# Side-chain requirements of a minibinder against a pentapeptide repeat protein

## The starting design and its interface

The starting design was a 76-residue minibinder that lay with its third and fourth helices against a pentapeptide repeat-containing protein from Cystobacterineae. All structures and binding outcomes described here were predicted computationally, and none was measured in an experiment.

Target sequence: MTPNIHYENREIEGEHLELTDKTAIYWLGPNVTLRGCTLVTNVSARWLHLVSGTLIDCTIHAKSELKTLPWAAMKLKGCRFKGRFGGNDFGLREDLDERQKLGGIEDCDFSEARLNGCRFRNCDMKTIRLPRWPCFTFLDPLMHVAELRRHAWPGLVGRATVEAVCESPVGTVAVTWHAPTVAEKMDTTVEELRAALETAPGIFM

Starting design: SEIKEALNQGIIDEELKEVIKEDYKEKGIDLTDNKIEDIYDLLESIYYGKLIFGKSIKTLLKENSRQLWYLVFISS

Predicted structure:
Amino acid sequence: MTPNIHYENREIEGEHLELTDKTAIYWLGPNVTLRGCTLVTNVSARWLHLVSGTLIDCTIHAKSELKTLPWAAMKLKGCRFKGRFGGNDFGLREDLDERQKLGGIEDCDFSEARLNGCRFRNCDMKTIRLPRWPCFTFLDPLMHVAELRRHAWPGLVGRATVEAVCESPVGTVAVTWHAPTVAEKMDTTVEELRAALETAPGIFM
Amino acid sequence: SEIKEALNQGIIDEELKEVIKEDYKEKGIDLTDNKIEDIYDLLESIYYGKLIFGKSIKTLLKENSRQLWYLVFISS
């Protein structure tokens, strides 16, 4: 009944891929290379499995908010991300099995994306174009844990958002949030949140 | 019933959604239907990770604990 659509054991160049059928399950990998492709998707972890592979010079266009996808299973080079991404992981994860250790991210552009709770691990953030306000990023947060915890945060931001950032695993080099979403969920205002961020260590916005 | 136990038993259908709801209710958290669906999606992905990579459910839940936290407390 449920079709499974596999992109595996091949190289695909210059194609437009529509991963938007909510009655299907999509598998990206193993052993796949996409070069210069556009991927349009509106499905999340249940319908889109990121197994392993390499995306070079691709555009990932999210038509709906993509939640909790482990892009860290993929090697991403020169890619552009558009749309909304929540709780996604990027970069290299040392705890993945050998088939997933091909991951990594470099030269990627998120300037047109809305990132909320997205994490970057074991990568050179100088090669990553991050979205500006109303997104904001904790750069190298593990270097600022004591200071971040002592900082005066409005509402629930300190106890929830900042604490989650401070509990990030070793290798975390950035965590990006969407300020309006954080403010609403953390019982504060965008204005109060911005004021706190302007005096906190390691903030990019 | 616990989420980890359900996944170890191969419960990955509508029954798992009830397990999710009850597990968080015991922790004092009343999940919306949309959040139950999102958590279910992540847990199904975790289950396939066990089948694909041979990792234990315990390990995979730890690897995705931040994503679970995000879905419960942060996402809309």

On helix 3 of the binder, Y40, D41 and E44 gathered around target R46, and D38 formed a salt bridge with target K67. Further along, binder Y48 and I52 rested against target W27, while binder F53 reached target R99 and Q100. On helix 4, R66 and Y70 covered the region around target G117, Q67 hydrogen-bonded to target D89, and W69 and I74 met target W177.

Each trial introduced one or two substitutions into the best binder obtained up to that point, termed the parent, and was judged against it.

## The W27 patch and the flanks of helix 4

Trial 1 introduced L42->H + Y48->T. Of parent and variant, the better predicted binder was the parent, which was kept. Binder Y48 had lain against target W27 and H49, whereas L42 only grazed target A45 and T68. The variant could not be placed reliably, so its contacts were unknown. Threonine was plausibly too short to replace an aromatic ring, although the histidine may also have contributed.

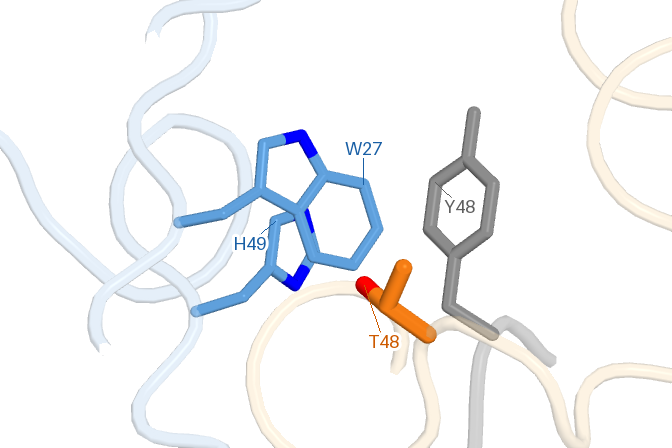
Y48->T laid onto the parent's pose near target W27 and H49, with the old side chain in gray, the new one in orange and target residues in blue. Here and below, any dashes link polar atoms that lie close in one sampled model; only those that persist from model to model count as bonds in the text.

Trial 2, E63->R + Y70->R, amounted to a loss for predicted binding and was set aside. Binder E63 had bonded through its backbone to target R93, and Y70 had covered target G86, G87 and G117 while hydrogen-bonding to target E65 and N116. No dependable pose emerged for the variant. Removing the ring and adding positive charge near target R93 and R119 were both possible causes.

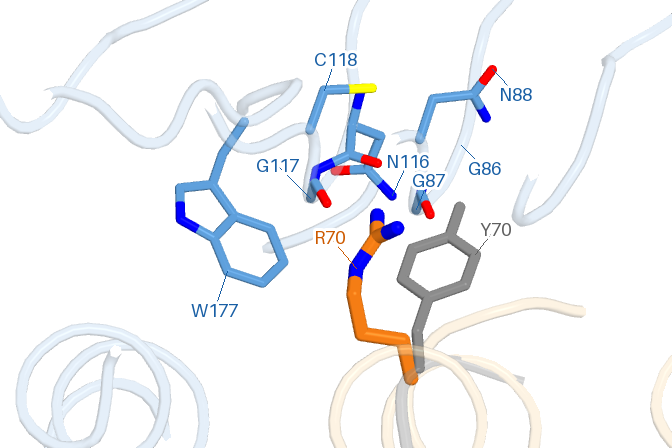
Y70->R laid onto the parent's pose, with target G86, G87, N116 and G117.

In trial 3, E63->Y + S75->W undermined the modelled interaction, and the starting design remained the parent. Both original residues had made hydrogen bonds through their backbones, E63 to target R93 and S75 to target K185. Such bonds need no particular side chain, so the bulky rings may have been hard to accommodate, but the variant's placement was too uncertain to show this.

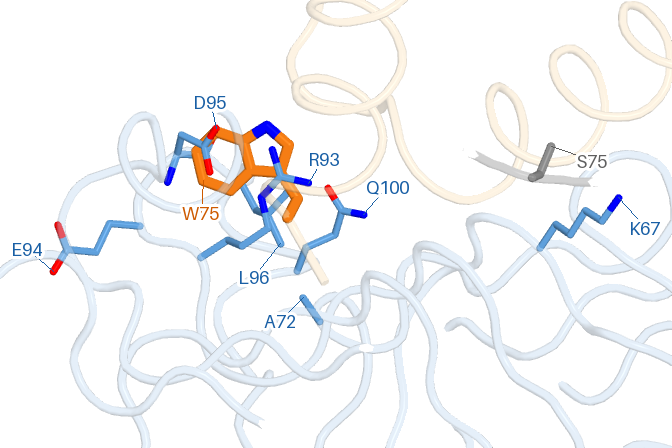
S75->W laid onto the parent's pose, with target K67, R93, D95 and L96 among the residues drawn.

## Around target R119, R46 and D89

Taken on its own, R66->F in trial 4 appeared to favor predicted binding strongly, and the variant became the parent. Binder R66 had hydrogen-bonded to the backbone of target G117, but had also held its positive charge close to target R119. Phenylalanine gave up the hydrogen bond, stayed against both residues and reached target W177. The gain probably came from exchanging charge repulsion for a neutral ring that could lie along the target's arginine.

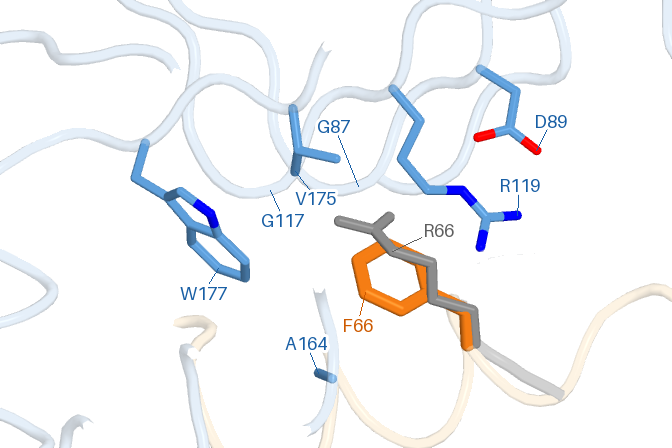
R66->F beside target G117, R119 and W177.

Once Y40->D was made in trial 5, the binder was expected to grip the target far more loosely than the parent, so tyrosine was retained. Y40 had leaned on target R46, which the aspartate scarcely reached. The salt bridge from binder E44 to that arginine also disappeared, although binder I74 gained a backbone bond to target K185. An acid might seem suited to an arginine, but adding one among binder D38, D41 and E44 may have unsettled an already acidic cluster.

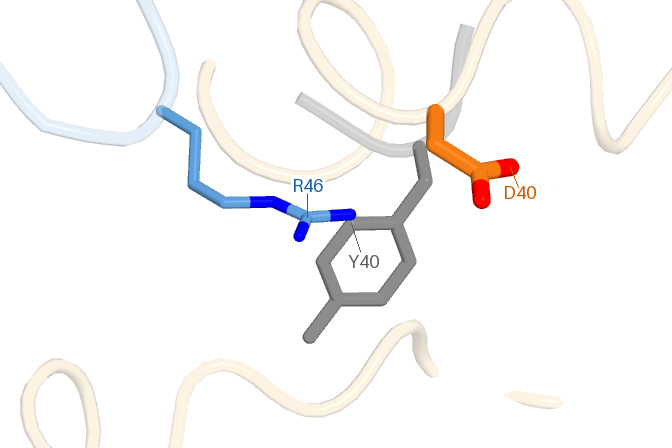
Y40->D beside target R46.

Trial 6 combined Q67->D + L71->Y. The parent was by far the better predicted binder of the two and stayed in place. Binder Q67 had hydrogen-bonded to target D89, and L71 had sat against target K67 and T68. The variant had no trustworthy pose. Aspartate would have faced another acid, and tyrosine may have crowded the leucine's site, but the two effects could not be separated.

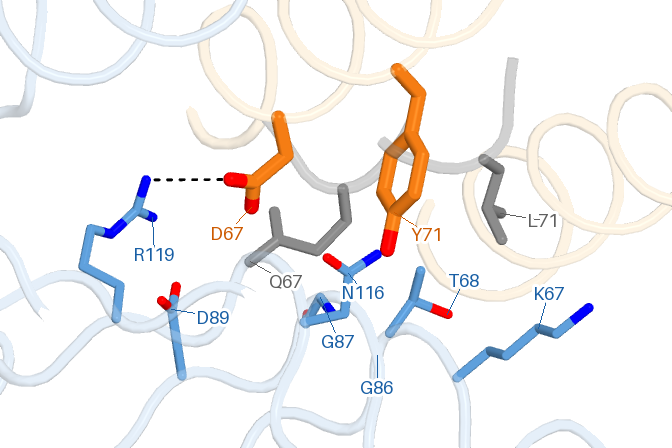
Q67->D + L71->Y with target K67, T68 and D89.

## The target segment from R93 to Q100

Trial 7, E63->Q, was essentially a non-event for computed binding and was not carried forward. Glutamine preserved the backbone hydrogen bond to target R93, and it also touched target D95 and bonded to that residue's backbone. The extra contacts brought no evident benefit, suggesting that this position contributed mostly through its main chain.

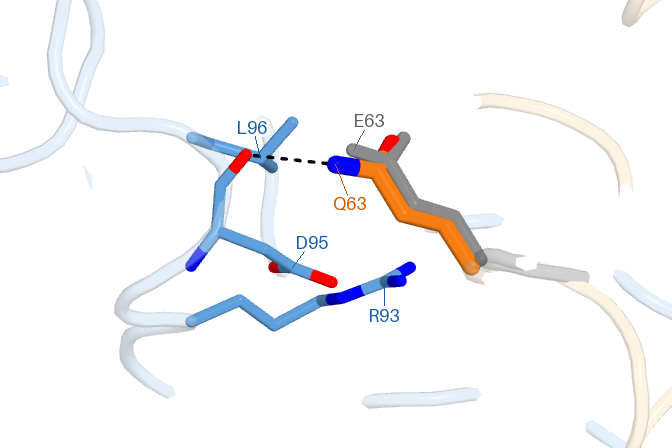
E63->Q with target R93, D95 and L96.

In trial 8, F53->H left the predicted strength of the interaction largely undisturbed, and the parent was kept. Binder F53 had rested on target R99 and Q100, with a backbone hydrogen bond to the former. Histidine only brushed R99, and the bond from binder K55 to target Q100 was lost as well. This edge of the interface therefore seemed to contribute little.

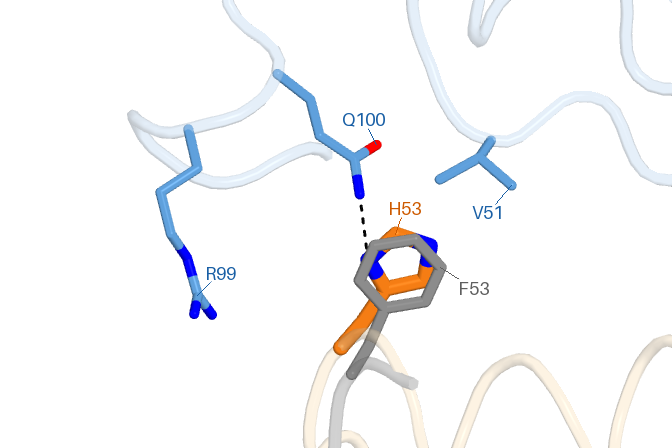
F53->H with target V51, R99 and Q100.

## The surface around target W177

By itself, I74->D in trial 9 appeared to disfavor predicted binding severely and was discarded. Binder I74 had made a nonpolar contact with target W177, and the aspartate variant could not be positioned with any certainty. A carboxylate is costly to strip of water, and the face of a tryptophan probably offered little in return.

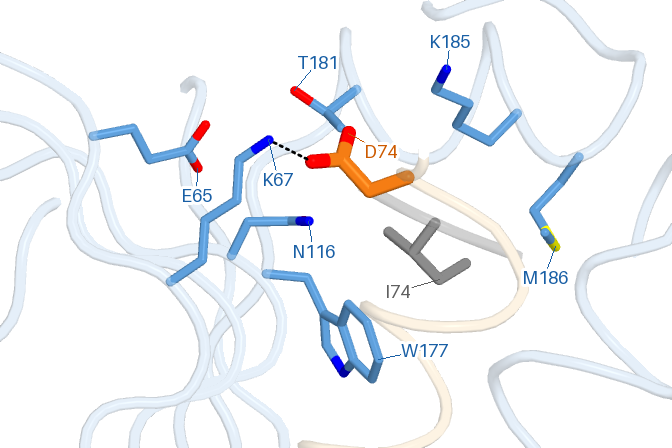
I74->D with target W177, T181, K185 and M186.

With G49->R + I74->F in trial 10, the binder was predicted to hold the target more tightly than the parent did, and both substitutions were carried forward. Binder G49 had lacked a stable contact, whereas arginine hydrogen-bonded to the backbone of target L50. F74 kept the contact with target W177 and extended to target T181, V182, K185 and M186, while the neighboring binder F73 also settled against M186. The larger ring plausibly filled this surface better, but either substitution could have supplied the gain.

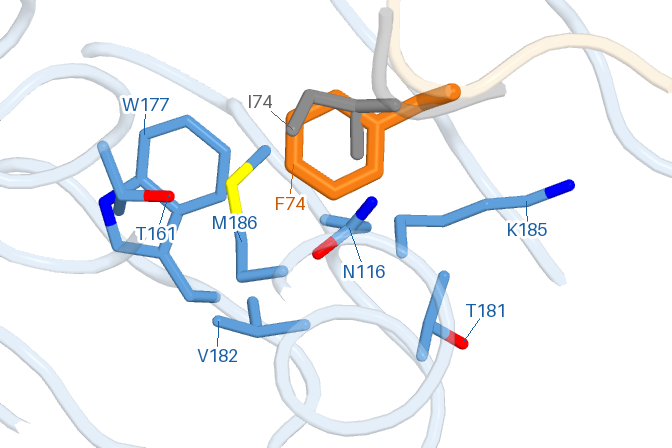
I74->F with target W177, T181, V182, K185 and M186.

## Helix 3 against target A45, R46 and H49

Trial 11 paired E44->V + S45->I. Neither variant nor parent was clearly the better predicted binder, so the parent stood. Valine remained against target R46 without the glutamate's salt bridge, and isoleucine touched target R46 in addition to A45. Binder Y70 also lost its hydrogen bond to target E65. Either the added nonpolar contact offset these losses, or the polar bonds had been worth little.

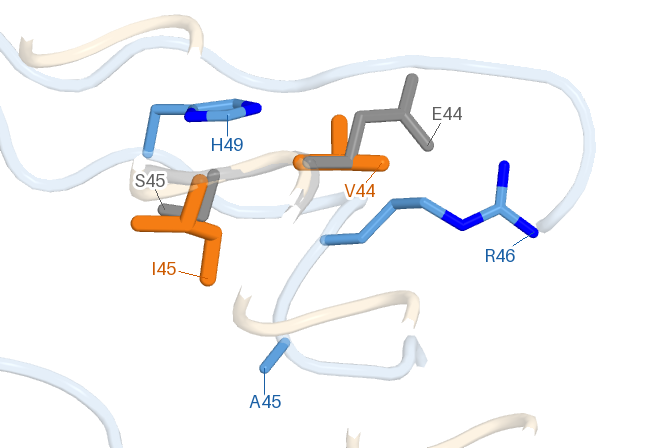
E44->V + S45->I with target A45, R46 and H49.

Trial 12, L42->Q + Y48->D, represented a loss for modelled binding and was dropped. Glutamine turned the leucine's contact with target T68 into a hydrogen bond. Aspartate, however, lost target W27 and hardly met H49, while binder Y40 left target R46 and binder D41 lost its bond to target S44. As in trial 1, the result suggested a need for a ring at position 48, though both trials also changed position 42.

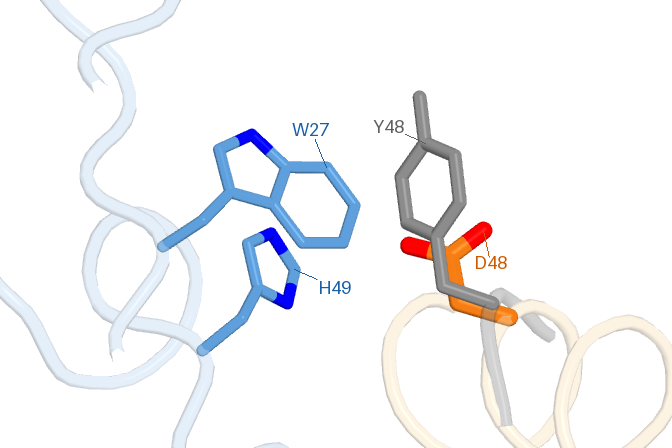
Y48->D with target W27 and H49.

In trial 13, Y40->A left the computed interaction about as strong as before, and the parent was unchanged. Alanine gave up the tyrosine's contact with target R46, which instead gained a salt bridge from binder D13. The ring was thus dispensable in this parent, and the large loss in trial 5 more likely reflected the arrival of aspartate than the removal of tyrosine.

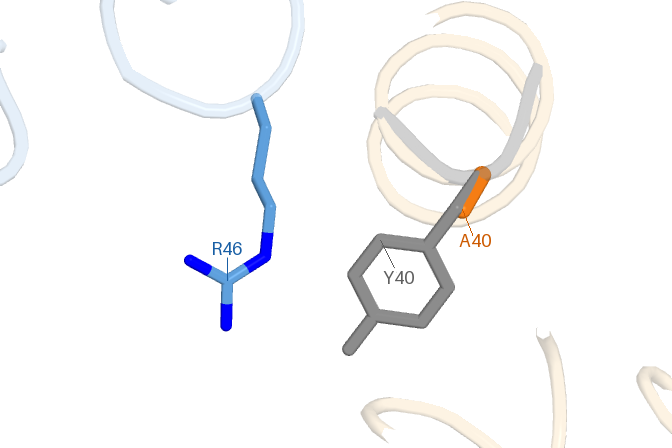
Y40->A beside target R46.

## Helix 4 around target G87 and N116

Tested alone in trial 14, Y70->S appeared to disfavor predicted binding greatly and was rejected. The tyrosine had spread over target G86, G87, N116 and G117 and hydrogen-bonded to target E65 and N116, whereas serine only skimmed G87. Binder R49, K55 and F74 also lost contacts with target L50, Q100 and T181, respectively. Glycines leave backbone exposed for a flat ring to lie on, and the distant losses suggested that this ring helped seat the whole binder.

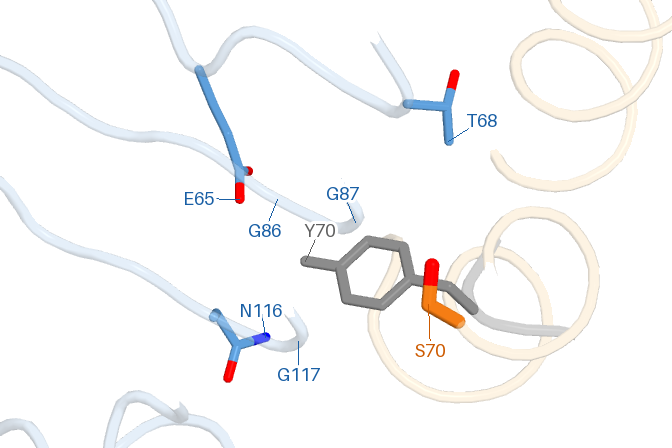
Y70->S with target E65, G86, G87, N116 and G117.

After D41->I + Y70->Q in trial 15, the expected grip was far looser than that of the parent, which was retained. Isoleucine stayed against target R46 but could not reproduce the aspartate's hydrogen bond to target S44. Glutamine bonded to the backbone of target N116 without covering the glycines, and binder Y40, R49 and K55 lost their contacts. A hydrogen bond seemed a poor replacement for the ring, although position 41 may have shared responsibility.

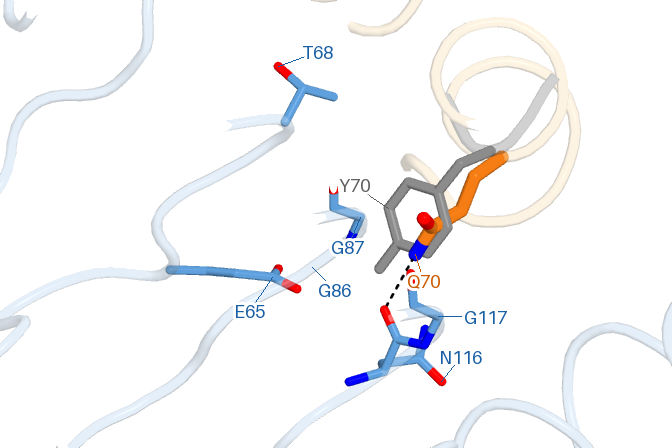
Y70->Q with target E65, G86, G87, N116 and G117.

Trial 16 introduced D41->E + Q67->N. Of the two designs, the parent was predicted to bind better and was kept. Glutamate still touched target R46 but lost the bond to target S44. Asparagine remained against target T68 but bonded to the backbone of target G87 in place of D89. Each substitution preserved the functional group and changed the length by one carbon, so reach probably mattered at one or both positions.

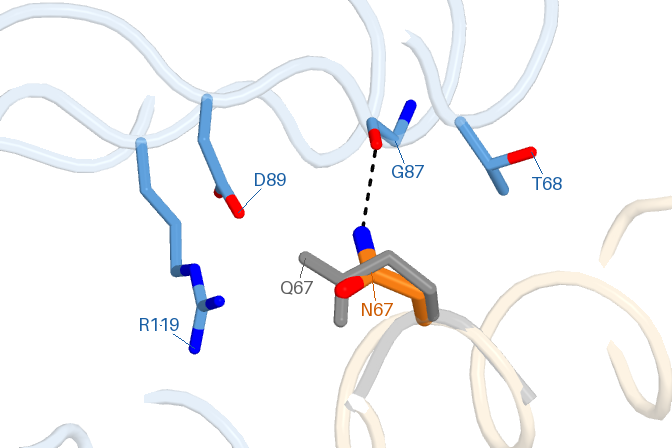
Q67->N with target T68, G87 and D89.

Trial 17, E63->A + Y70->N, counted as a loss for predicted binding and was not adopted. Alanine kept the backbone bond to target R93 and touched target D95 instead of L96. Asparagine made only glancing contacts around target G87 and N116, with none of the tyrosine's hydrogen bonds. Binder R49, K55 and F73 lost contacts, while F53 gained one with target D97. Given trial 14, the missing ring was the likelier cause, though the contacts did not explain why the penalty was smaller here.

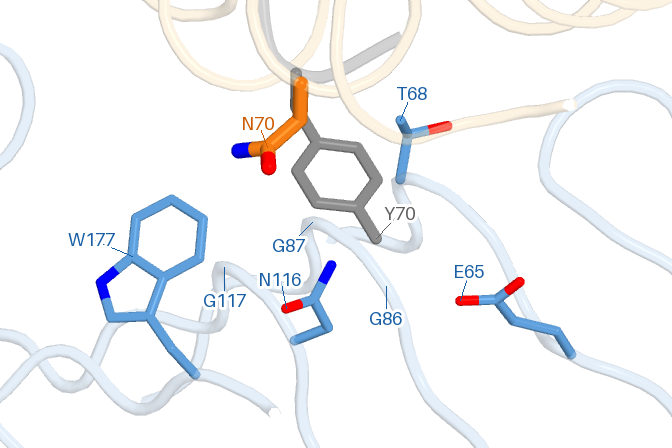
Y70->N with target G87, N116, G117 and W177.

In trial 18, D41->E + F74->M weakened the modelled interaction, and the parent was retained. This time glutamate kept the contacts with both target S44 and R46. Methionine covered much of the phenylalanine's site and added a backbone bond to target N116, but it lost target T181, and binder F73 left target M186. New bonds from binder E37 to target R46 and from binder S75 to target K185 evidently did not compensate. A flexible chain may have fitted less well than a rigid ring, but D41->E, also present in trial 16, could not be excluded.

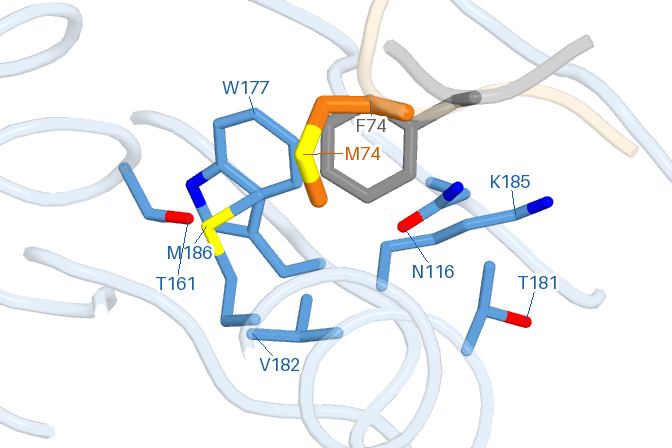
F74->M with target N116, W177, T181, K185 and M186.

## The interface as a whole

The best design was the variant from trial 10, which carried G49->R + R66->F + I74->F relative to the start. It was predicted to bind far better than the starting design, and its interface was modelled with confidence.

Final design: SEIKEALNQGIIDEELKEVIKEDYKEKGIDLTDNKIEDIYDLLESIYYRKLIFGKSIKTLLKENSFQLWYLVFFSS

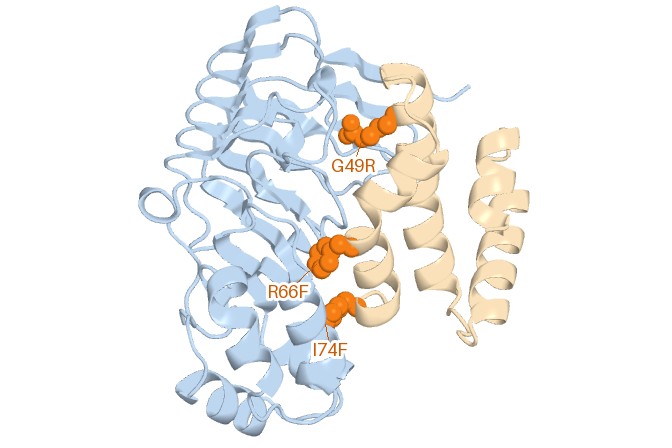
The whole final complex, with the target in pale blue, the binder in pale orange and the side chains from G49->R + R66->F + I74->F as orange spheres.

The predictions favored a binder anchored by aromatic side chains on helix 4. The clearest preferences were phenylalanine at 66, beside target R119, and tyrosine at 70, over the target's glycines. Position 74 called for a nonpolar residue against target W177, and phenylalanine there did best, in company with arginine at 49. Paired substitutions gave more tentative support to glutamine at 67 for reaching target D89, a ring at 48 against target W27, and the retention of binder D41, L42 and L71. Binder W69 also lay against target W177 but was never varied.

Positions 40, 44, 45, 53 and 63 each tolerated a replacement without predicted gain. The predictions argued against a positive charge at 66, smaller polar residues at 70, and aspartate at 40 or 74, and less certainly at 48 or 67. Overall, they favored covering this target's flat and nonpolar surfaces with rings over trading that coverage for additional hydrogen bonds.